# Editing a minibinder against a transcriptional repressor

The target was a transcriptional repressor, possibly a single domain of it: MSCETETVQVLREAGHKATPQRLMILSALRHADGHLTASEIYEGVRVEYPYVDISTVYRTLAVLKELRLVSETDMGTGDASYEWVRQQRRHHHLICRSCDSVVSLDHRYLEDLGAEILAESGFKPDLEHFAIFGLCATCQEAVN

The starting minibinder was: GPPPPDANDYELFFAKDKKGDPLTLWAFVDKDGRYAALVVDKDSNYVIREAKSMDEAKAMLVAYVNQ

A model of the two together, with the target as the first chain:
């Protein structure tokens, strides 16, 4: 499934419209190297579509932040900066510490973990994006 | 009040490019009566062109898909 199709569906399921201007704004965020301010997003979209509305930029950022599709950061300049969060679906990784191979781990393998931690410790963990380090099958054989 | 400009009146179509990858195709008009054709690919890259009418915007989308 392409990221564009999934993002359109997430917006609609949350009661928001995926509109042409919102998609152009989303494109600017997805292709940025790091954080952008609302003004930077606006100016970037204006290169391709001069009629983009700054109020649409702010409203789109508010929706994307509510849906956790972007992170908002105070960069110490007085203006908030926004960065695209690559994974909307909870998405976890198994990382081999020896060869650095990366394998996706479906959230289903962690579904009970949050409940067990809460029951045993009283701590409610945020299981949004987990990296679990270990050894892949190949590297396990090499270590032996 | 009225919806913000980001709630443009539009028609949305789905197509595939020559490689079989999905495209979303938008013919729309903004609050000031400007028509445009927007094509968005699977990686959120886009092409946009101003049009003189909704029918012209749709014709541009058809031409893009058939190139």
């Amino acid at each position: 499934m392409s990221c564009e199709t999934e993002t359109v569906q997430v917006l609609r399921e949350a009661g928001h419209k995926a509109t042409p201007q919102r998609l152009m704004i989303l494109s600017a965020l997805r292709h940025a190297d790091g954080h952008l301010t609302a003004s930077e997003i606006y100016e970037g979209v204006r290169v391709e579509y001069p009629y983009v509305d700054i109020s649409t930029v702010y409203r789109t950022l508010a929706v994307l932040k509510e849906l956790r599709l972007v992170s908002e950061t105070d960069m110490g300049t007085g203006d908030a900066s926004y960065e695209w969060v690559r994974q909307q679906r909870r998405h976890h990784h198994l990382i081999c510490r020896s060869c650095d191979s990366v394998v996706s781990l479906d959230h289903r393998y962690l579904e009970d973990l949050g409940a067990e931690i809460l029951a045993e410790s009283g701590f409610k963990p945020d299981l949004e994006h987990f990296a679990i380090f270990g050894l892949c099958a190949t590297c396990q054989e090499a270590v032996n | 009040g009225p919806p913000p400009p980001d709630a443009n009146d539009y028609e949305l179509f789905f197509a595939k490019d020559k490689k079989g990858d999905p495209l979303t195709l938008w013919a729309f008009v903004d609050k000031d009566g400007r028509y445009a054709a927007l094509v968005v690919d699977k990686d959120s890259n886009y092409v946009i062109r101003e049009a003189k009418s909704m029918d012209e915007a749709k014709a541009m989308l058809v031409a893009y898909v058939n190139q």

The complexes described here were modelled, and every binding outcome is a prediction drawn from them rather than a measurement.

## Beside the target's Tyr49 and Tyr51

The first candidate changed the binder's arginine 34 to lysine, and predicted affinity declined sharply. On the binder's third strand, either side chain rested against target Tyr51. A salt bridge between binder Asp6 and target Arg22 disappeared, but the contacts offered no clear reason for so large a drop. The starting design remained the incumbent, the best design so far.

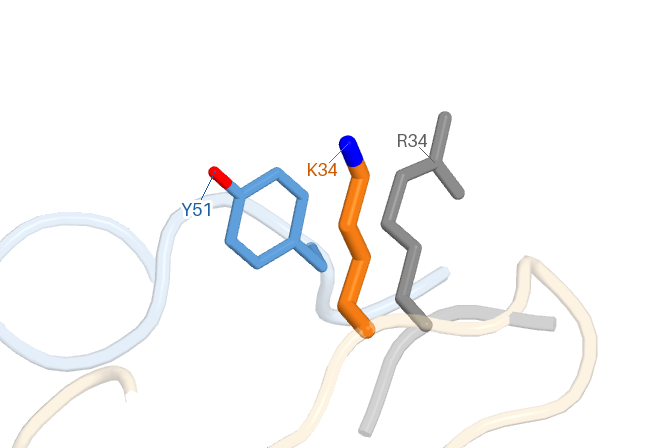
Arginine 34 to lysine beside target Tyr51, with the old side chain in gray, the new one in orange and target residues in blue. Here and below, any dashes link polar atoms that lie close in one sampled model; the text goes by what most predictions agree on, which may be fewer bonds.

Alanine 36 to lysine was evaluated next, and the prediction was strongly unfavorable. Ala36, on the same strand, had only grazed target Tyr49. With lysine there, the binder could not be placed reliably, perhaps because a long, charged side chain was costly to bury beside that ring.

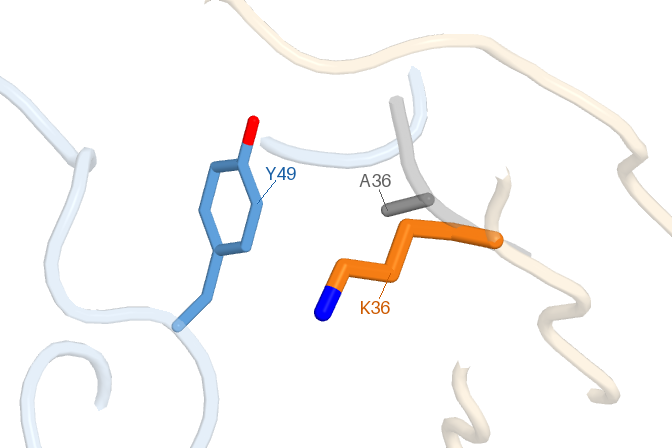
Alanine 36 to lysine, with target Tyr49.

Modelling alanine 36 to phenylalanine suggested better binding. The new ring lay against both Tyr49 and Tyr51 of the target, probably covering aromatic surface that alanine's methyl group could not reach. Binder Glu50 lost its hydrogen bond and packing with Tyr51, and the binder's Asp6 salt bridge vanished again, so neither seemed essential. The Phe36 design became the incumbent.

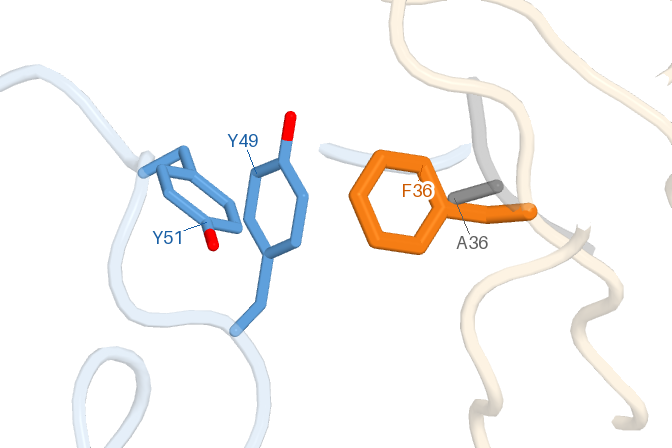
Alanine 36 to phenylalanine, with target Tyr49 and Tyr51.

## Along the target helix from Pro20 to His31

Taken alone, serine 44 to glycine may well loosen binding, according to the prediction. On the binder's fourth strand, Ser44 had hydrogen-bonded to target Glu4 and Arg30 and nestled against Ser27 and Arg30. Glycine kept only the backbone hydrogen bond to Ser27. The missing hydroxyl could explain the decline, as could glycine's flexibility in a strand.

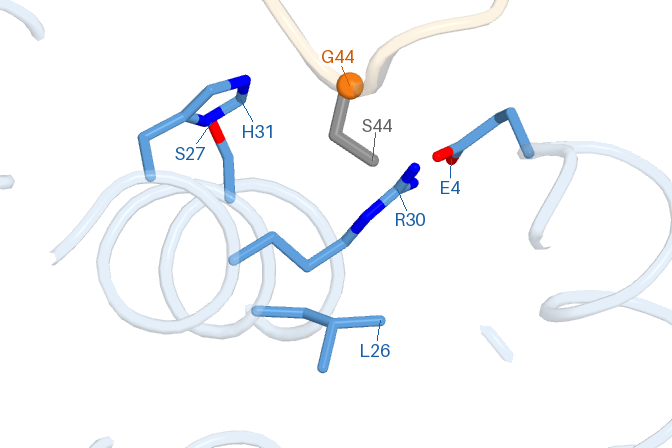
Serine 44 to glycine, with target Glu4, Ser27 and Arg30.

For the phenylalanine 28 to isoleucine candidate, computed affinity fell steeply. From the second strand, Phe28 had spanned target Pro20 and Tyr49, whereas isoleucine reached only Pro20. Binder Leu38 also lost touch with target Met24. The ring's reach apparently helped tie the target's helix and tyrosine loop into one binding surface.

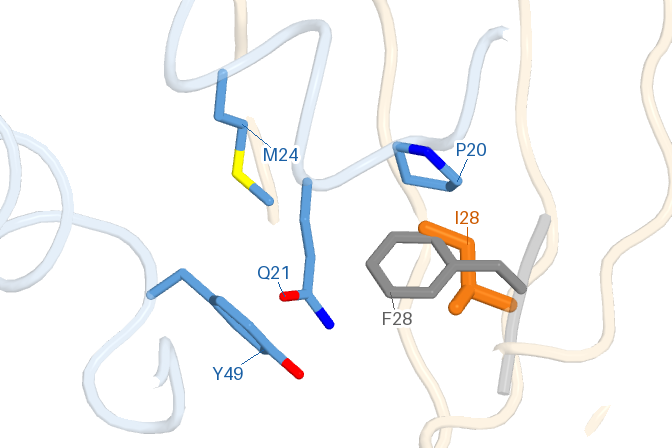
Phenylalanine 28 to isoleucine, with target Pro20, Met24 and Tyr49.

Leucine 38 to valine, serine 44 to histidine and asparagine 45 to phenylalanine were evaluated together, and the predicted effect was unfavorable. The shorter Val38 held target Pro20 but lost Met24. His44 kept a hydrogen bond to target Glu4 and leaned on His31, giving up Ser27 and Arg30. Phe45 could not replace asparagine's hydrogen bond to His31, and binder Asp43 lost its backbone bond there too. Binder Tyr10 shifted from target Pro20 toward Lys17 and Ala18. No single edit could be blamed.

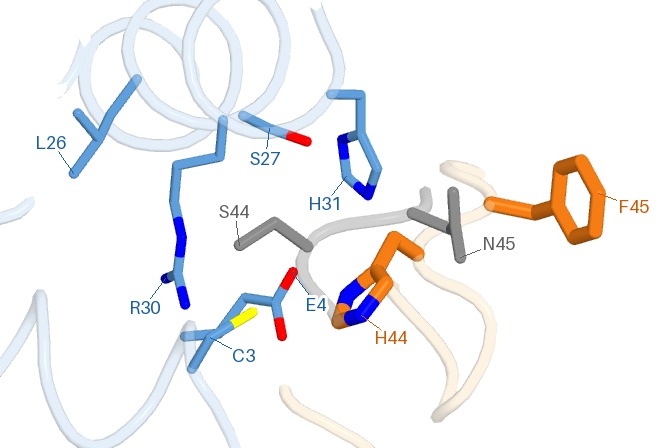
Serine 44 to histidine and asparagine 45 to phenylalanine, with target Glu4, Ser27, Arg30 and His31.

Modelling phenylalanine 36 to isoleucine, tyrosine 46 to isoleucine and isoleucine 48 to phenylalanine suggested far poorer binding. The original side chains had together covered target Met24, Ser27, Glu48, Tyr49 and Tyr51, and the candidate found no dependable arrangement on the target. All the replacements were hydrophobic, which hinted that this patch also demanded the right shapes.

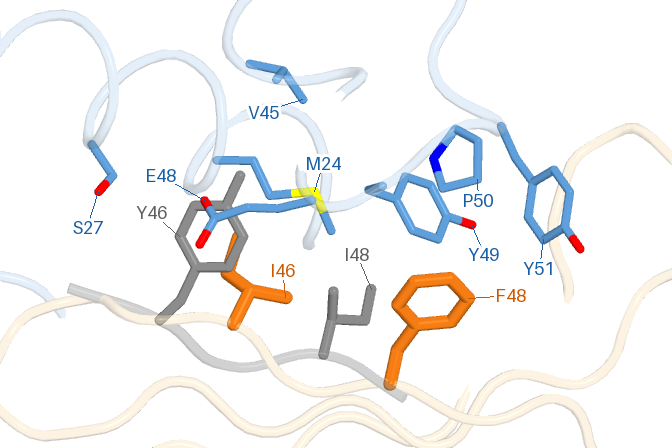
Isoleucine 48 to phenylalanine and tyrosine 46 to isoleucine, with target Met24, Ser27, Glu48 and Tyr49.

## The target's first helix and the loop after it

The next candidate combined proline 5 to aspartate, threonine 24 to isoleucine and methionine 54 to arginine, and was predicted to bind more tightly than the incumbent. Asp5, in a binder loop, formed a salt bridge with target Lys17 where proline had made no lasting contact. On the second strand, Ile24 settled against target Glu4, which threonine had only brushed. Position 54, in the binder's helix, had no steady partner on the target before or after. Binder Trp26 also traded packing on target Ala18 for a hydrogen bond to its backbone. The credit could not be divided, and all three edits were carried forward.

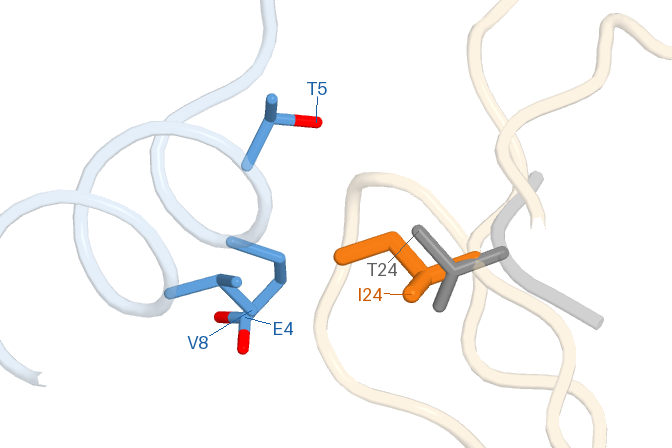
Threonine 24 to isoleucine, with target Glu4, Thr5 and Val8.

With phenylalanine 28 to tyrosine, arginine 34 to tyrosine and serine 44 to glutamine, expected affinity dropped a long way. In the incumbent, Phe28 met target Pro20 and Tyr49, Arg34 met Tyr51, and Ser44 sat among Glu4, Ser27 and Arg30. The candidate gave no trustworthy complex, so crowding by the new side chains remained only a guess.

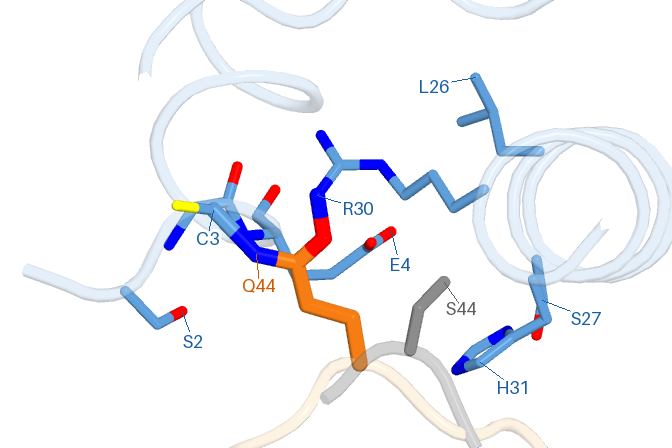
Serine 44 to glutamine, with target Glu4, Ser27 and Arg30.

Tryptophan 26 to phenylalanine was evaluated by itself, and the prediction was favorable. This second-strand position gave up its hydrogen bond to the backbone of target Ala18, but the smaller ring packed against Ala18 and Thr19 while keeping Pro20 and Leu23. Binder Tyr10 also gained contact with Ala18. A closer fit seemed to outweigh the lost bond, and Phe26 joined the incumbent.

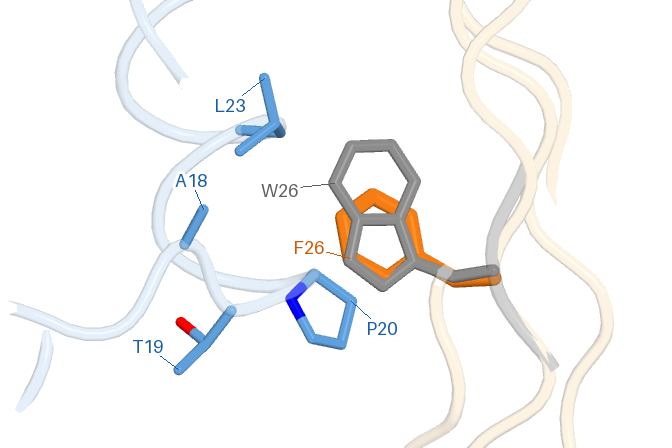
Tryptophan 26 to phenylalanine, with target Ala18, Thr19, Pro20 and Leu23.

Modelling leucine 12 to isoleucine suggested essentially unchanged binding. From the binder's first strand, both isomers merely skimmed target Val8, Arg12 and Ala18, so moving the branch point probably had little to act on. Leu12 stayed.

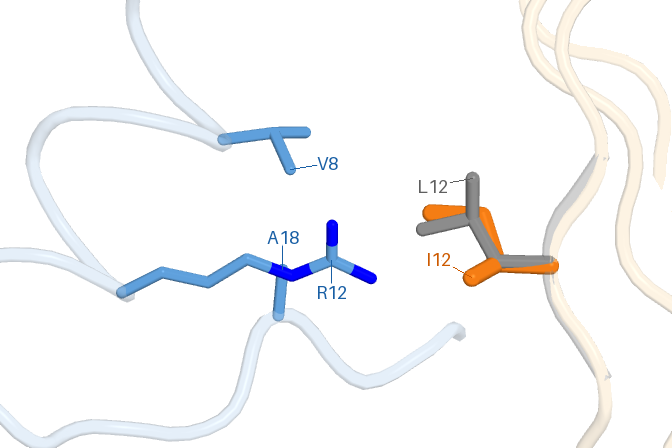
Leucine 12 to isoleucine near target Val8, Arg12 and Ala18, with the old binder laid onto the new pose.

On its own, phenylalanine 14 to tyrosine was expected to bind about as tightly as the incumbent. Either first-strand ring made only glancing contact with target Thr5, Val8 and Arg12, and the added hydroxyl gained no hydrogen bond to the target. Binder Tyr10 slipped off target Ala18 without evident cost. The edit was not kept.

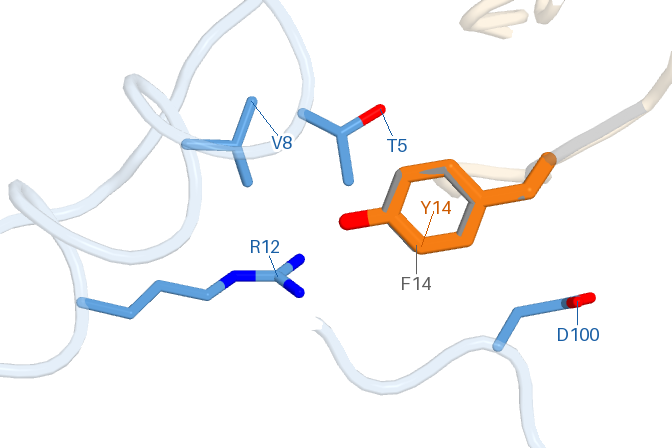
Phenylalanine 14 to tyrosine near target Thr5, Val8 and Arg12, with the old binder laid onto the new pose.

## The middle of the sheet and its edges

For the leucine 38 to tyrosine candidate, predicted affinity declined sharply. Tyrosine kept leucine's contacts with target Pro20 and Met24, added Leu23, and hydrogen-bonded to the Met24 backbone. Its binder neighbors rearranged, however: Ile48 lost Met24 while Phe28 picked it up. The added contacts did not explain the result, though a bulky, polar-tipped ring may have strained a site that leucine fitted comfortably.

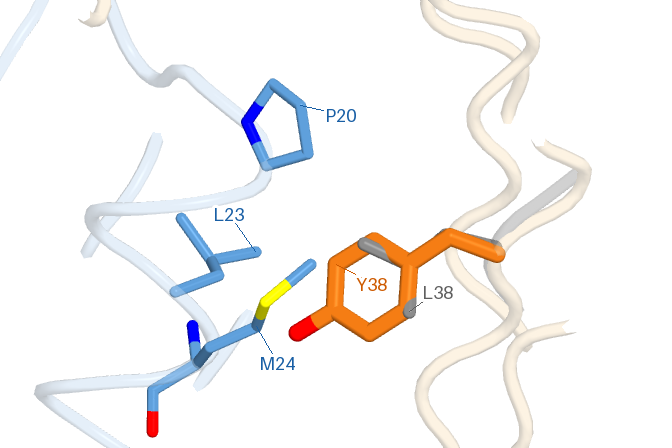
Leucine 38 to tyrosine, with target Pro20, Leu23 and Met24.

Lysine 42 to leucine was evaluated, and the computed effect was neutral. This binder loop position went from hovering near target Ser2 and Glu4 to making a backbone-to-backbone hydrogen bond with Glu4. Packing was gained at target Thr5 and Leu23, while binder Tyr10 and Ser44 lost some of theirs. The changes may have cancelled out, and Lys42 stayed.

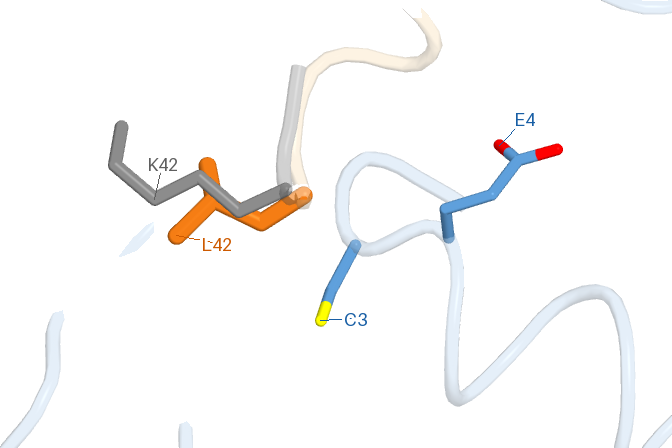
Lysine 42 to leucine near target Cys3 and Glu4, with the old binder laid onto the new pose.

Modelling leucine 12 to methionine suggested much the same binding. The flexible methionine reached target Arg12, which leucine had hardly touched, but binder Asp30 lost its hydrogen bond to target Tyr49, among other shifts. The incumbent again kept Leu12.

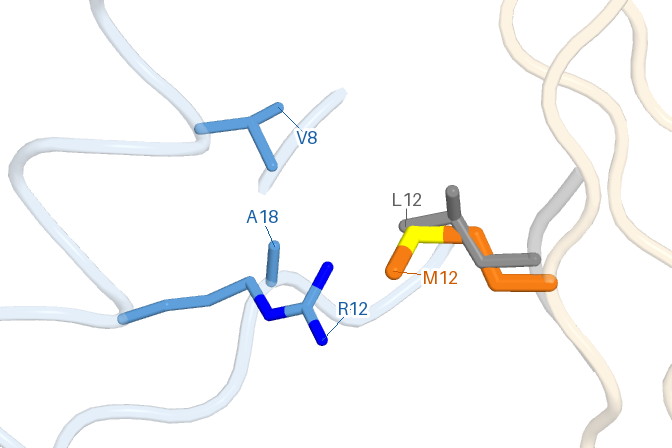
Leucine 12 to methionine, with target Val8, Arg12 and Ala18.

Taken together, aspartate 5 to tryptophan, isoleucine 24 to leucine and serine 44 to glutamine were predicted to weaken binding greatly. In this incumbent Asp5 only grazed target Arg59, so its earlier salt bridge had not persisted. Trp5 lay against target Arg22 and Arg59, and Leu24 touched Val8 in place of Glu4. Gln44 packed along target Leu26, Ser27 and Arg30 but lost the hydrogen bond to Glu4. Binder Tyr10 and Phe26 both came away from target Ala18. The loosened hold on Glu4 and Ala18 may have mattered, though no edit was isolated.

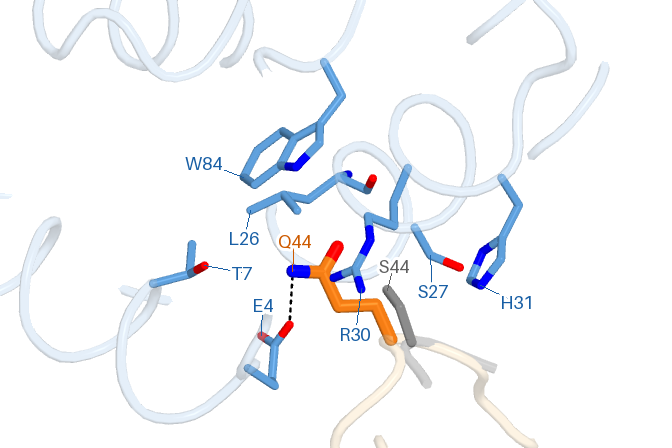
Serine 44 to glutamine, with target Glu4, Leu26, Ser27 and Arg30.

For tyrosine 46 to leucine, predicted affinity held steady. On the fourth strand, leucine preserved the packing against target Met24 and Ser27 but lost Glu48. Elsewhere, binder Asp6 regained its salt bridge with target Arg22, and binder Phe14 met target Thr5 and Val8. Hydrophobic contact seemed sufficient here without a ring, but the incumbent kept Tyr46.

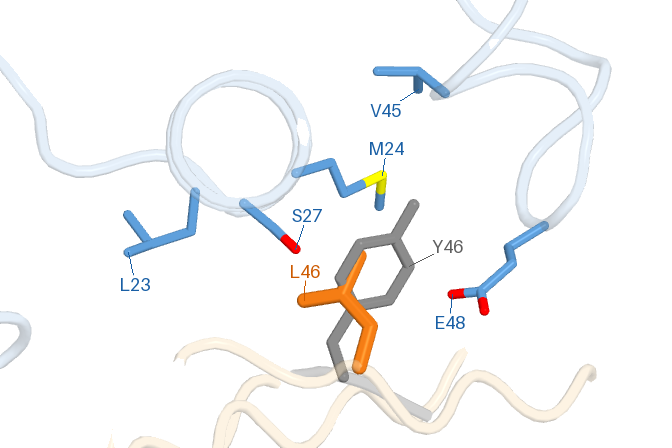
Tyrosine 46 to leucine, with target Met24, Ser27 and Glu48.

Lysine 31 to arginine, asparagine 45 to tyrosine and glutamate 50 to isoleucine were evaluated as a set, and the prediction was strongly unfavorable. Arg31 turned a faint loop contact with target Asp53 into a salt bridge. Tyr45 rested on target His31 without asparagine's hydrogen bond, and Ile50 lost glutamate's light touch on target Tyr51. Binder Asp30 also lost its bond to target Tyr49. An exposed salt bridge often contributes little, and this one may not have repaid the lost hydrogen bonds.

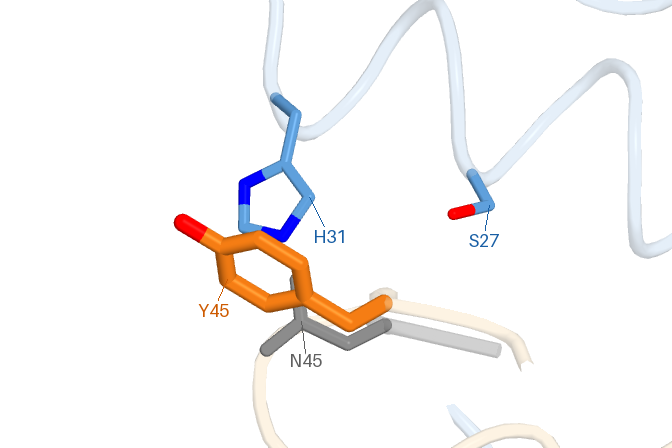
Asparagine 45 to tyrosine, with target Ser27 and His31.

Modelling phenylalanine 26 to leucine, lysine 42 to arginine and tyrosine 46 to aspartate suggested far poorer binding. Phe26 had covered target Ala18, Thr19, Pro20 and Leu23, Lys42 had sat at the rim, and Tyr46 had covered target Met24, Ser27 and Glu48. No reliable complex emerged for comparison. Aspartate could have placed a negative charge near Glu48 while removing packing, but losing the Phe26 ring could also have hurt.

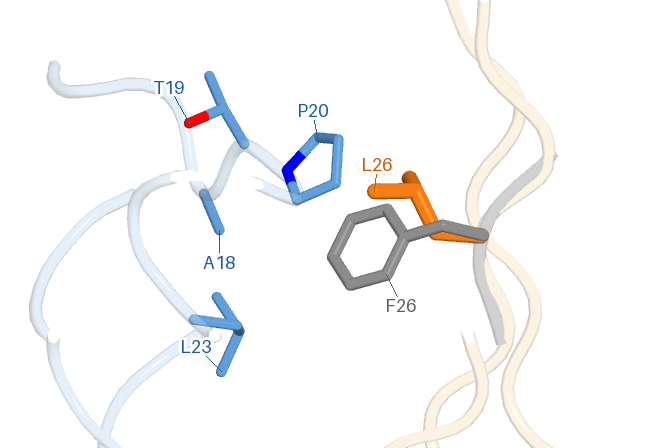
Phenylalanine 26 to leucine near target Ala18, Thr19, Pro20 and Leu23, with the candidate laid onto the earlier design's pose.

## The interface as a whole

The best design was the incumbent established by tryptophan 26 to phenylalanine, which also carried Asp5, Ile24, Phe36 and Arg54. It was predicted to bind far better than the starting design, with a confidently modelled interface.

Its sequence was: GPPPDDANDYELFFAKDKKGDPLILFAFVDKDGRYFALVVDKDSNYVIREAKSRDEAKAMLVAYVNQ

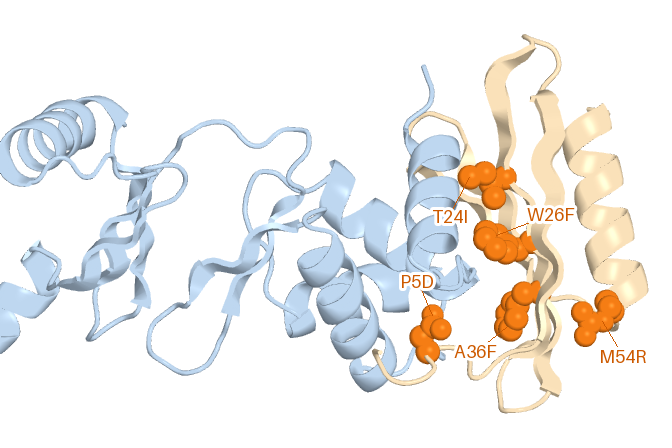
The whole final complex, with the target in pale blue, the binder in pale orange and the side chains that differ from the start as orange spheres.

The predictions favored a closely fitted hydrophobic sheet over the target's Pro20, Leu23, Met24, Tyr49 and Tyr51. On the binder, that meant phenylalanine at 26, 28 and 36, leucine at 38, and tyrosine or leucine at 46. Isoleucines at 24 and 48 extended the packing, although neither was tested alone.

Around that core, the favored binder kept Arg34 against target Tyr51, and short polar side chains for hydrogen bonds: Asp30 to target Tyr49, Ser44 to target Glu4 and Asn45 to target His31. Single edits at the binder's peripheral positions 12, 14 and 42 made little predicted difference. The edits to avoid were lysine at 34 or 36, isoleucine at 28, tyrosine at 38 and glycine at 44. In these models, extra contacts were no guarantee of tighter binding, and the fit of each side chain appeared to matter more.